# Reading a helical surface on a PIN domain, one mutant at a time

An arginine projects from a helix of this bacterial PIN domain-containing protein, its charged tip bordering a patch of leucine, isoleucine and valine side chains. A 69-residue minibinder is designed to lay its second and third helices across that surface. All structures and changes in binding described here are computed, and none has been measured.

Target sequence: MTRCVVDTNVPIVANGRADEGSSLPSIDCRQAAVEFLIKLRATGRVVLDLAGEIQSEYRHKLLPSGQPGVGDRFYQIVLSSDPRLVEFIPLPKTPNGNYADFPADPRLERFDPSDRKFAALSRREQIPVINATDSDWLEHREALTANGIEIRFLCGCEPSTWFERPANRRRKSSNRRR

Starting binder: MSEEEREKKERARELLEAVDEVFASSSGGESEAKKFVRIFVESEAKSPDFNKEELERLKKFIKRIAELR

The predicted pose of the binder on its target:
Amino acid sequence: MTRCVVDTNVPIVANGRADEGSSLPSIDCRQAAVEFLIKLRATGRVVLDLAGEIQSEYRHKLLPSGQPGVGDRFYQIVLSSDPRLVEFIPLPKTPNGNYADFPADPRLERFDPSDRKFAALSRREQIPVINATDSDWLEHREALTANGIEIRFLCGCEPSTWFERPANRRRKSSNRRR
Amino acid sequence: MSEEEREKKERARELLEAVDEVFASSSGGESEAKKFVRIFVESEAKSPDFNKEELERLKKFIKRIAELR
């Protein structure tokens, strides 16, 4: 049984959408995210904070009704709250609004505040954070790992491969197939 | 309809047939995997850039997902 914390960019990428300020994901990255969510549904559990901050972020970025994409289908499963698929864990905060389980490491002082809930939950439960296209995880990888936070990079650790390039869009010349 | 549109529709049909063929022998426990795959491939088949190279890549992906079961 695989337990993990899923960064919001994973279902966004699986939908084939760009997160705010980002380019569209490459087809390889999207396929990796889709494959991961399929495996997670079959054999794993997603872990969220009990206070609902992660679910609130999912709600702002995902659309579980209408014509749902793959990531939106994942969010429907989260909303089902089926305990075989979804776990809710208390994630205590400090008085200043940070998370008690987030490391006090000075190398993490610039780590994006919006990502801290995922990192703290991962540390508390000793389970990986799953990332697709958020470079903040890659940029802070050494410090996070030193503090017991394991990160899985579904799209690899070379950000130039995470997104469609203008010259390498999925549109291809037919003469290149020979 | 243009020749390009006809070829794109044929590729889309071939892709959906591959999904149905690969998952045809599935017992009921894998219906969610098929649903996820179908959502994904239907989205890709609607892309203006959906070509023969993408079709072959997606067919490999479908087979890989089926082998994970």
């Amino acid at each position: 049984m695989t337990r993990c914390v899923v960064d919001t960019n994973v279902p966004i990428v699986a939908n084939g959408r760009a997160d705010e300020g980002s380019s569209l994901p490459s087809i390889d990255c999207r396929q990796a995210a889709v494959e991961f969510l399929i495996k997670l549904r079959a054999t794993g559990r997603v872990v969220l904070d009990l206070a609902g901050e992660i679910q609130s972020e999912y709600r702002h970025k995902l659309l579980p009704s209408g014509q749902p994409g793959v990531g939106d289908r994942f969010y429907q499963i989260v909303l089902s709250s089926d305990p075989r698929l979804v776990e809710f864990i208390p994630l205590p905060k400090t008085p200043n609004g940070n998370y008690a389980d987030f490391p006090a490491d000075p190398r993490l002082e610039r780590f994006d505040p919006s990502d801290r809930k995922f990192a703290a939950l991962s540390r508390r439960e000793q389970i990986p954070v799953i990332n697709a296209t958020d470079s903040d995880w890659l940029e802070h990888r050494e410090a996070l790992t030193a503090n017991g936070i394991e990160i899985r990079f579904l799209c690899g650790c070379e950000p130039s491969t995470w997104f469609e390039r203008p010259a390498n869009r999925r549109r291809k010349s037919s003469n290149r197939r020979r | 309809m243009s020749e390009e549109e006809r070829e794109k529709k044929e590729r889309a049909r071939e892709l959906l047939e591959a999904v149905d063929e690969v998952f045809a022998s599935s017992s009921g426990g894998e219906s969610e995997a098929k649903k996820f795959v179908r959502i994904f491939v239907e989205s890709e088949a609607k892309s203006p850039d959906f070509n023969k190279e993408e079709l072959e890549r997606l067919k490999k992906f479908i087979k890989r997902i089926a082998e994970l079961r």

The arginine is target Arg73. Every edit is in the binder, and each mutant is built on and compared with the reference, the best design so far.

## 1. p.Arg64Lys

Binder Arg64, on helix 3, forms a salt bridge with target Glu35. With lysine there, the predicted hold on the target is essentially unchanged. Lys64 makes the same bridge, so either positive group seems to serve. The starting design remains the reference.

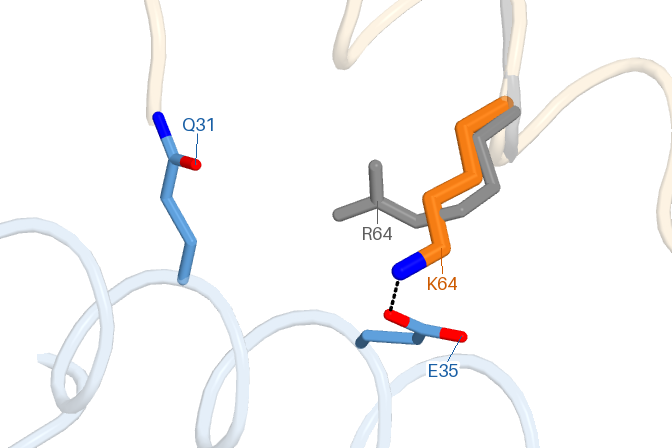
The p.Arg64Lys edit beside target Gln31 and Glu35, with the old side chain gray, the new one orange and target residues blue. These views use one predicted model apiece and draw its polar contacts as dashes; only those that persist from model to model count as bonds in the text.

## 2. p.Ser26Asp/p.Ile39Ala/p.Asp49Ser/p.Arg64Lys

Binder Ile39, on helix 2, rests against target Gly69, Val70 and Arg73. Loop residue Asp49 touches target Arg170, Arg64 pairs with target Glu35, and Ser26, also in a loop, has no steady partner. The prediction falls far below the reference, with no reliable placement of the binder. Lys64 was tolerated alone, and the lost hydrophobic bulk at position 39 is a plausible but unproven cause.

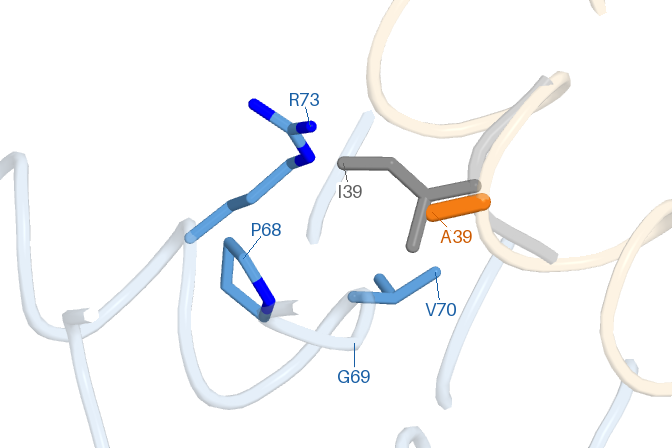
The p.Ile39Ala edit near target Gly69, Val70 and Arg73.

## 3. p.Glu44Gln

Binder Glu44, on helix 2, lies against target Ile27 and salt-bridges target Arg30. Predicted affinity stays about level, and the reference stands. Gln44 hydrogen-bonds to Arg30 instead, while binder Arg57 and Leu68 lose their packing against target Ile27 and Glu35, respectively. The negative charge appears dispensable.

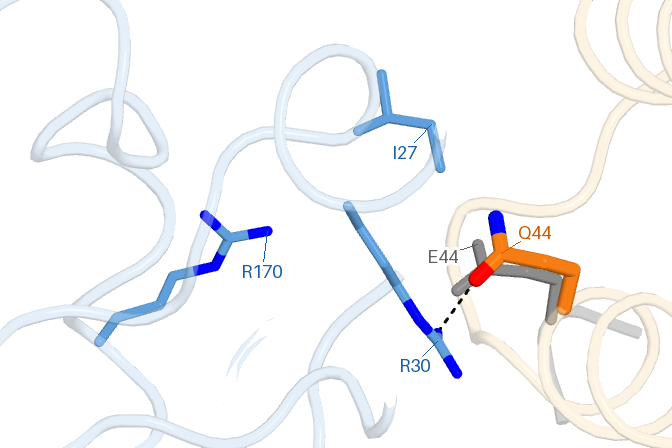
The p.Glu44Gln edit with target Ile27, Arg30 and Arg170.

## 4. p.Ser43Thr/p.Glu54Lys/p.Arg57Gln/p.Phe61Val

Binder Ser43 hydrogen-bonds to target Arg30. On helix 3, Glu54 grazes target Ile27, Arg57 leans on it, and Phe61 covers target Gln31 and Val34. These edits sharply weaken predicted affinity, and no dependable binding arrangement emerges. Valine probably cannot fill the space of the phenyl ring, though any of the four could contribute.

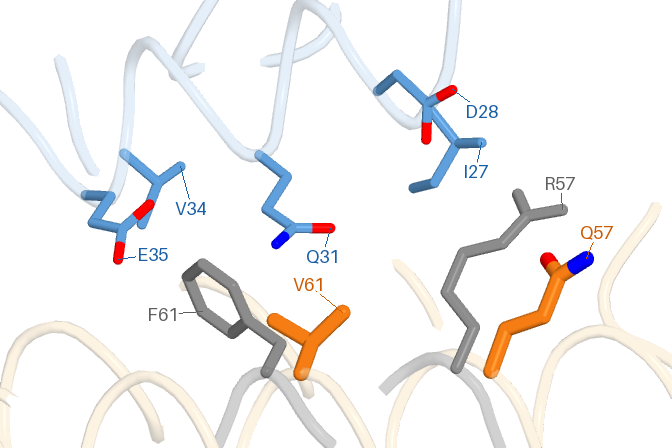
The p.Phe61Val and p.Arg57Gln edits facing target Ile27, Asp28, Gln31 and Val34.

## 5. p.Glu32Asp/p.Asp49Glu/p.Asn51Gly/p.Glu54Ile

Binder Glu32, on helix 2, lies along target Arg41 and salt-bridges target Arg73. Asp49 meets target Arg170, Glu54 brushes target Ile27, and loop residue Asn51 has no lasting contact. The modelled complex is greatly destabilized, leaving the binder's position uncertain. A shorter acid might reach the arginines less well, or glycine might loosen the loop.

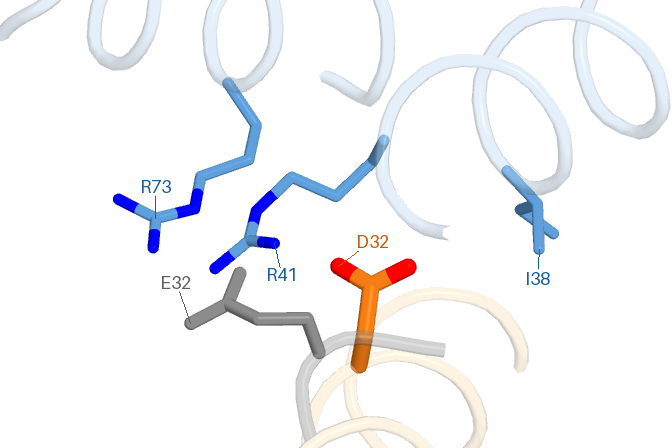
The p.Glu32Asp edit, laid onto the earlier design's pose, with target Ile38, Arg41 and Arg73.

## 6. p.Lys35Glu/p.Glu44Val

Binder Lys35, on helix 2, puts a positive charge close to target Arg73, while Glu44 contacts target Ile27 and Arg30. The predicted hold is stronger, and this mutant becomes the reference. Binder Glu35 now lies against Arg73 and forms a salt bridge with it. Val44 only skims Ile27 and Arg30, and binder Arg57 leaves Ile27. Turning repulsion into attraction is the likeliest explanation, although neither edit is tested alone.

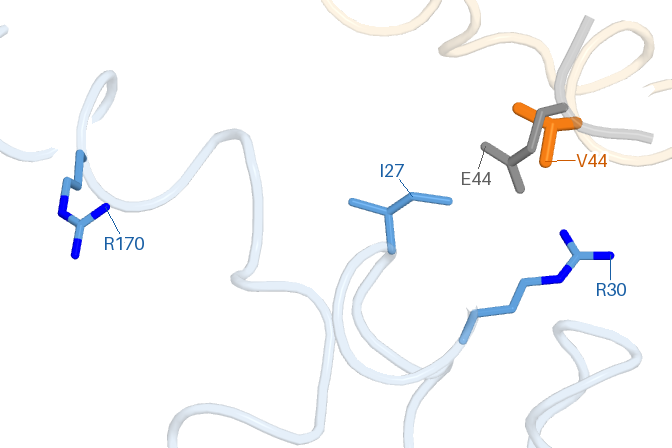
The p.Glu44Val edit with target Ile27, Arg30 and Arg170.

## 7. p.Ser47Arg

Binder Ser47, in the loop after helix 2, makes no steady contact with the target. The computed result improves on the reference, and the edit is carried forward. Arg47 forms a salt bridge with Glu164 in a target loop, presumably because its long, positive side chain spans a gap that serine cannot.

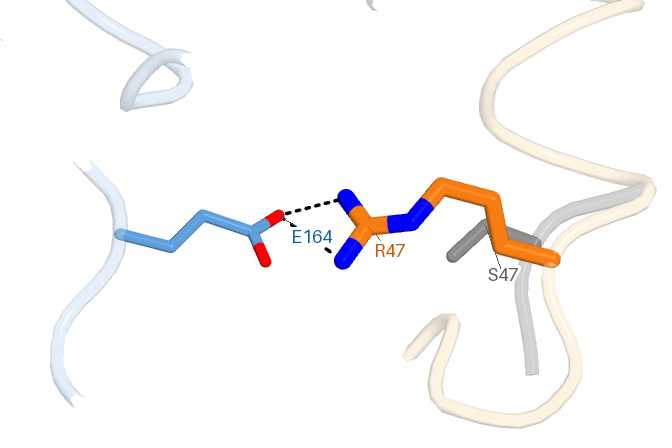
The p.Ser47Arg edit and target Glu164.

## 8. p.Phe36Ile/p.Phe40Ala/p.Lys46Phe/p.Arg57Tyr

On binder helix 2, Phe36 nestles among target Leu37, Ile38, Val70, Arg73 and Ile77, and Phe40 among target Ile27, Arg30, Gln31 and Val34. Lys46 grazes target Gln67, and Arg57 by now pairs with target Asp28. Predicted affinity drops steeply, with no trustworthy docked structure. Removing both rings probably hollows out the interface, and tyrosine also lacks the charge that suited Asp28.

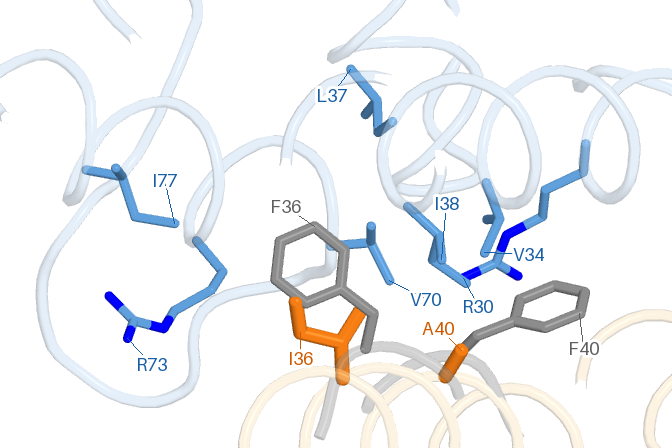
The p.Phe36Ile and p.Phe40Ala edits, laid onto the earlier design's pose, with target Val34, Leu37, Ile38, Val70 and Ile77.

## 9. p.Gly29Asn/p.Ile39Leu/p.Arg57Lys/p.Arg69Leu

Binder Ile39 touches target Gly69, Val70 and Arg73, and Arg57 salt-bridges target Asp28. Gly29 on helix 2 and the terminal Arg69 have no regular partners. This set improves predicted affinity and becomes the reference.

Lys57 keeps the bridge and adds a hydrogen bond to the backbone of target Gln31. Leu39 retains Val70 and Arg73, Asn29 brushes target Ala42, and Leu69 remains unengaged. Binder Glu32 stops packing against target Arg41. The added hydrogen bond may help, but the credit cannot be divided.

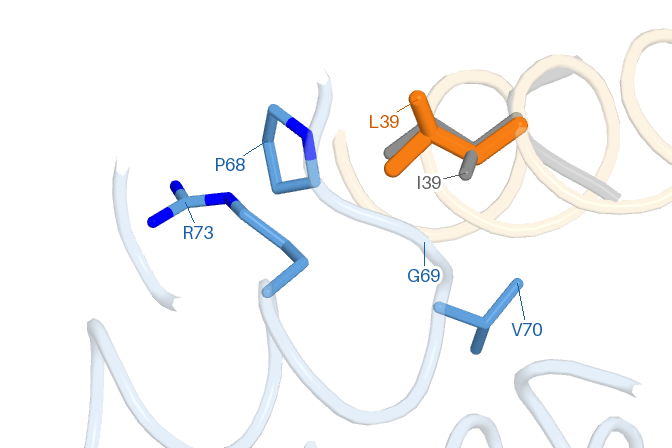
The p.Ile39Leu edit near target Gly69, Val70 and Arg73.

## 10. p.Val37Leu

Binder Val37, on helix 2, makes only glancing contact with target Ile38. Leucine destabilizes the predicted complex and is not kept. Yet Leu37 packs against Ile38, and binder Asn29 and Glu32 settle against target Ala42 and Arg41, respectively. These added contacts do not explain the loss.

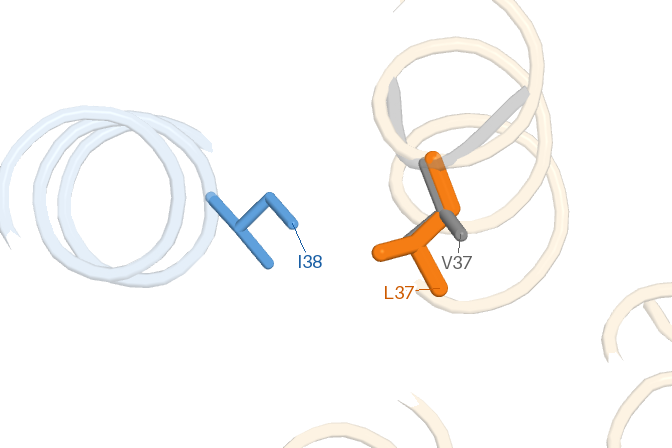
The p.Val37Leu edit beside target Ile38.

## 11. p.Glu32Arg/p.Phe40Trp

Binder Glu32 now salt-bridges target Arg41, and Phe40 sits among target Ile27, Arg30, Gln31 and Val34. The predicted hold is far weaker, and the binder cannot be placed with confidence. Arg32 would bring like charges together and tryptophan may be too large, so either could be responsible.

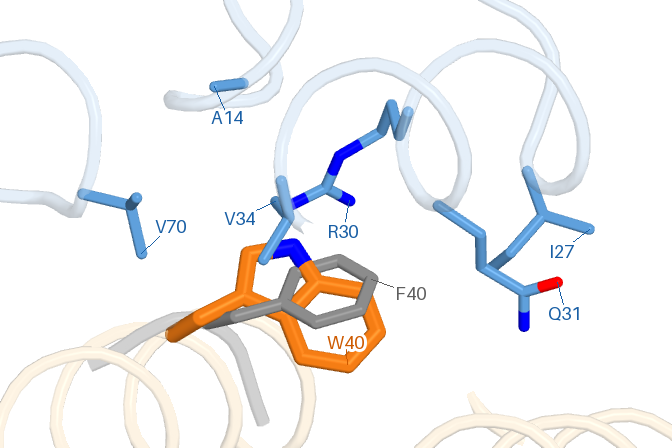
The p.Phe40Trp edit among target Ile27, Arg30, Gln31 and Val34.

## 12. p.Arg64Lys

Binder Arg64 still pairs with target Glu35 when this edit returns in the newer background. The prediction shows no real change from the reference, which keeps its arginine. Lys64 preserves the bridge and also lies against Glu35, again suggesting that the two bases are interchangeable here.

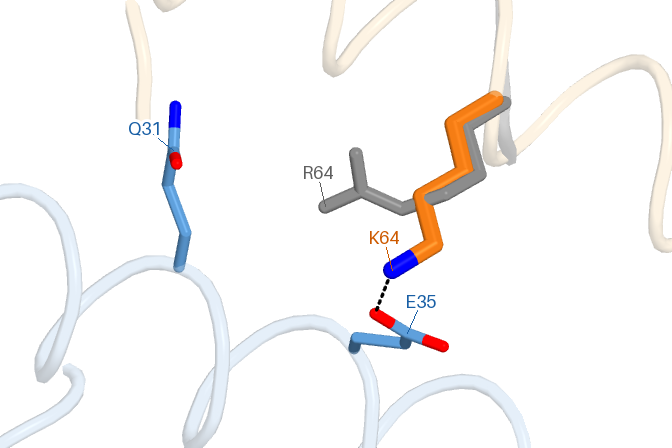
The p.Arg64Lys edit with target Gln31 and Glu35.

## 13. p.Glu32Asp/p.Ser43Gly/p.Val44Ile/p.Phe61Tyr

Binder Glu32 pairs with target Arg41, Ser43 hydrogen-bonds to target Arg30, Val44 now rests on target Ile27, and Phe61 covers target Gln31, Val34 and Glu35. Predicted affinity is greatly diminished.

Asp32 and Ile44 keep their partners, but Gly43 loses Arg30, and binder Arg47 ends up near that like charge. Tyr61 touches Gln31 and hydrogen-bonds to its backbone, while giving up Val34 and Glu35. Binder Lys57 loses its own bond to that backbone. The cost may come from poorer ring packing, the missing serine hydroxyl, or both.

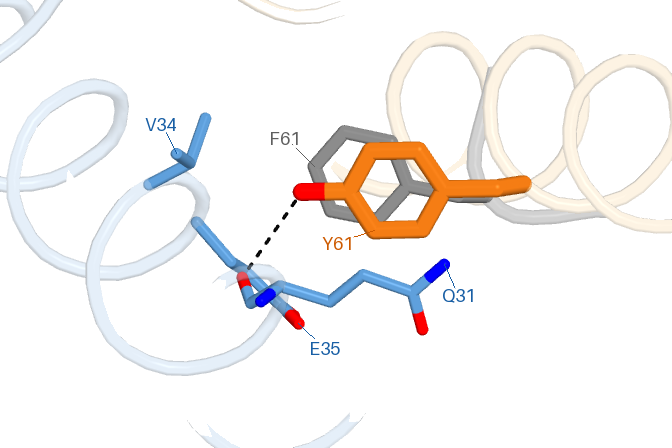
The p.Phe61Tyr edit with target Gln31, Val34 and Glu35.

## 14. p.Phe40Ile/p.Phe61Met

Binder Phe40 and Phe61 converge on target Gln31 and Val34 from neighboring helices. The two edits severely weaken predicted affinity and leave no convincing binding mode. Both replacements are hydrophobic, which suggests that ring size and shape matter at one or both positions.

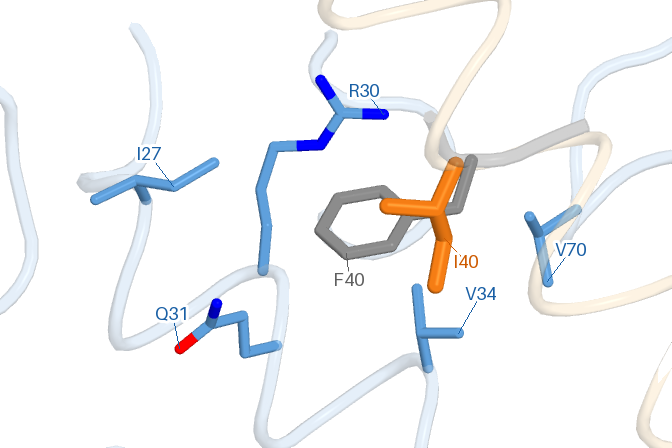
The p.Phe40Ile edit, laid onto the earlier design's pose, with target Ile27, Arg30, Gln31 and Val34.

## 15. p.Ile65Val/p.Leu68Glu

Near the end of binder helix 3, Ile65 touches target Glu35 and Ile38, and Leu68 touches target Glu35 and Lys39. The modelled complex is about as stable as before, so the reference stays. Val65 retains only Ile38. Glu68 salt-bridges Lys39 but sits close to the acidic Glu35, so gains and losses may cancel.

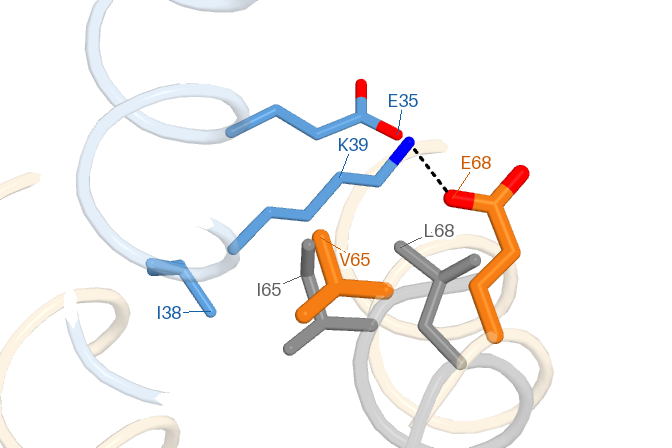
The p.Leu68Glu and p.Ile65Val edits with target Glu35, Ile38 and Lys39.

## 16. p.Phe61Tyr/p.Ile65Trp

Binder Phe61 covers target Gln31, Val34 and Glu35, while Ile65, one turn along, meets target Glu35 and Ile38. The predicted hold is much weaker, and the binder shifts on the target.

Trp65 spreads across all four residues and hydrogen-bonds to Glu35. Tyr61 keeps Gln31 and bonds to target Asp28. Binder Asn29 gains a backbone bond to target Ala42, and Glu32 and Phe36 contact target Arg41, but Lys57 loses the Gln31 backbone. The larger rings may force a less favorable seating despite the new contacts.

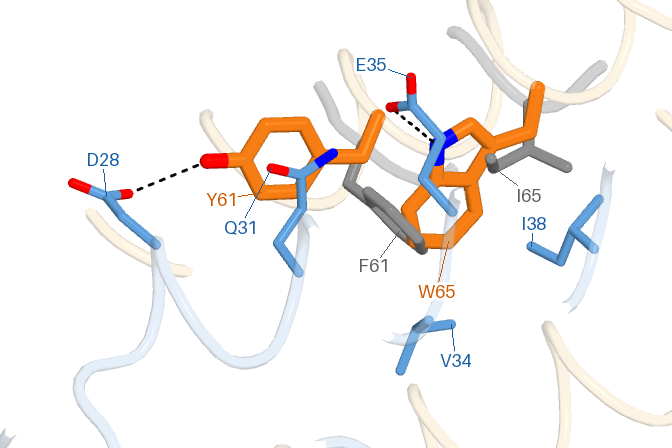
The p.Ile65Trp and p.Phe61Tyr edits with target Asp28, Gln31, Val34, Glu35 and Ile38.

## What this target wants from a binder

The best design is mutant 9, carrying p.Gly29Asn/p.Lys35Glu/p.Ile39Leu/p.Glu44Val/p.Ser47Arg/p.Arg57Lys/p.Arg69Leu. Its interface is modelled with confidence, and its predicted binding is far better than that of the start.

Final binder: MSEEEREKKERARELLEAVDEVFASSSGNESEAKEFVRLFVESVAKRPDFNKEELEKLKKFIKRIAELL

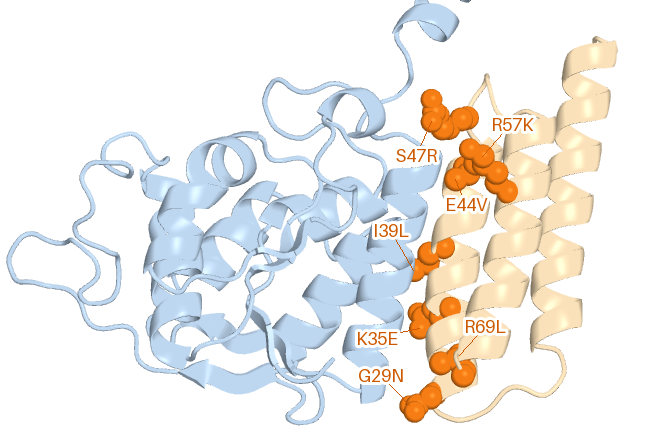
The final complex, with the target pale blue, the binder pale orange and side chains that differ from the start as orange spheres.

The predictions favor phenylalanines at binder positions 36, 40 and 61, covering the target surface around Val34, Leu37, Ile38, Val70 and Ile77. Every mutant that alters one fares far worse, though always with more than one edit. Around them, the favored design has medium-sized aliphatic residues at 39 and 65, valines at 37 and 44, and Ser43 bonded to target Arg30.

At the rim, the predictions favor complementary charge: binder glutamates at 32 and 35 for target Arg41 and Arg73, Arg47 for target Glu164, Lys57 for target Asp28, and either arginine or lysine at 64 for target Glu35. Only the gain from Arg47 is isolated by a single edit.

They argue against placing positive residues opposite the target's arginines, replacing the phenylalanines, or adding bulk merely to make more contacts, as with leucine at 37 or the tyrosine and tryptophan pair at 61 and 65.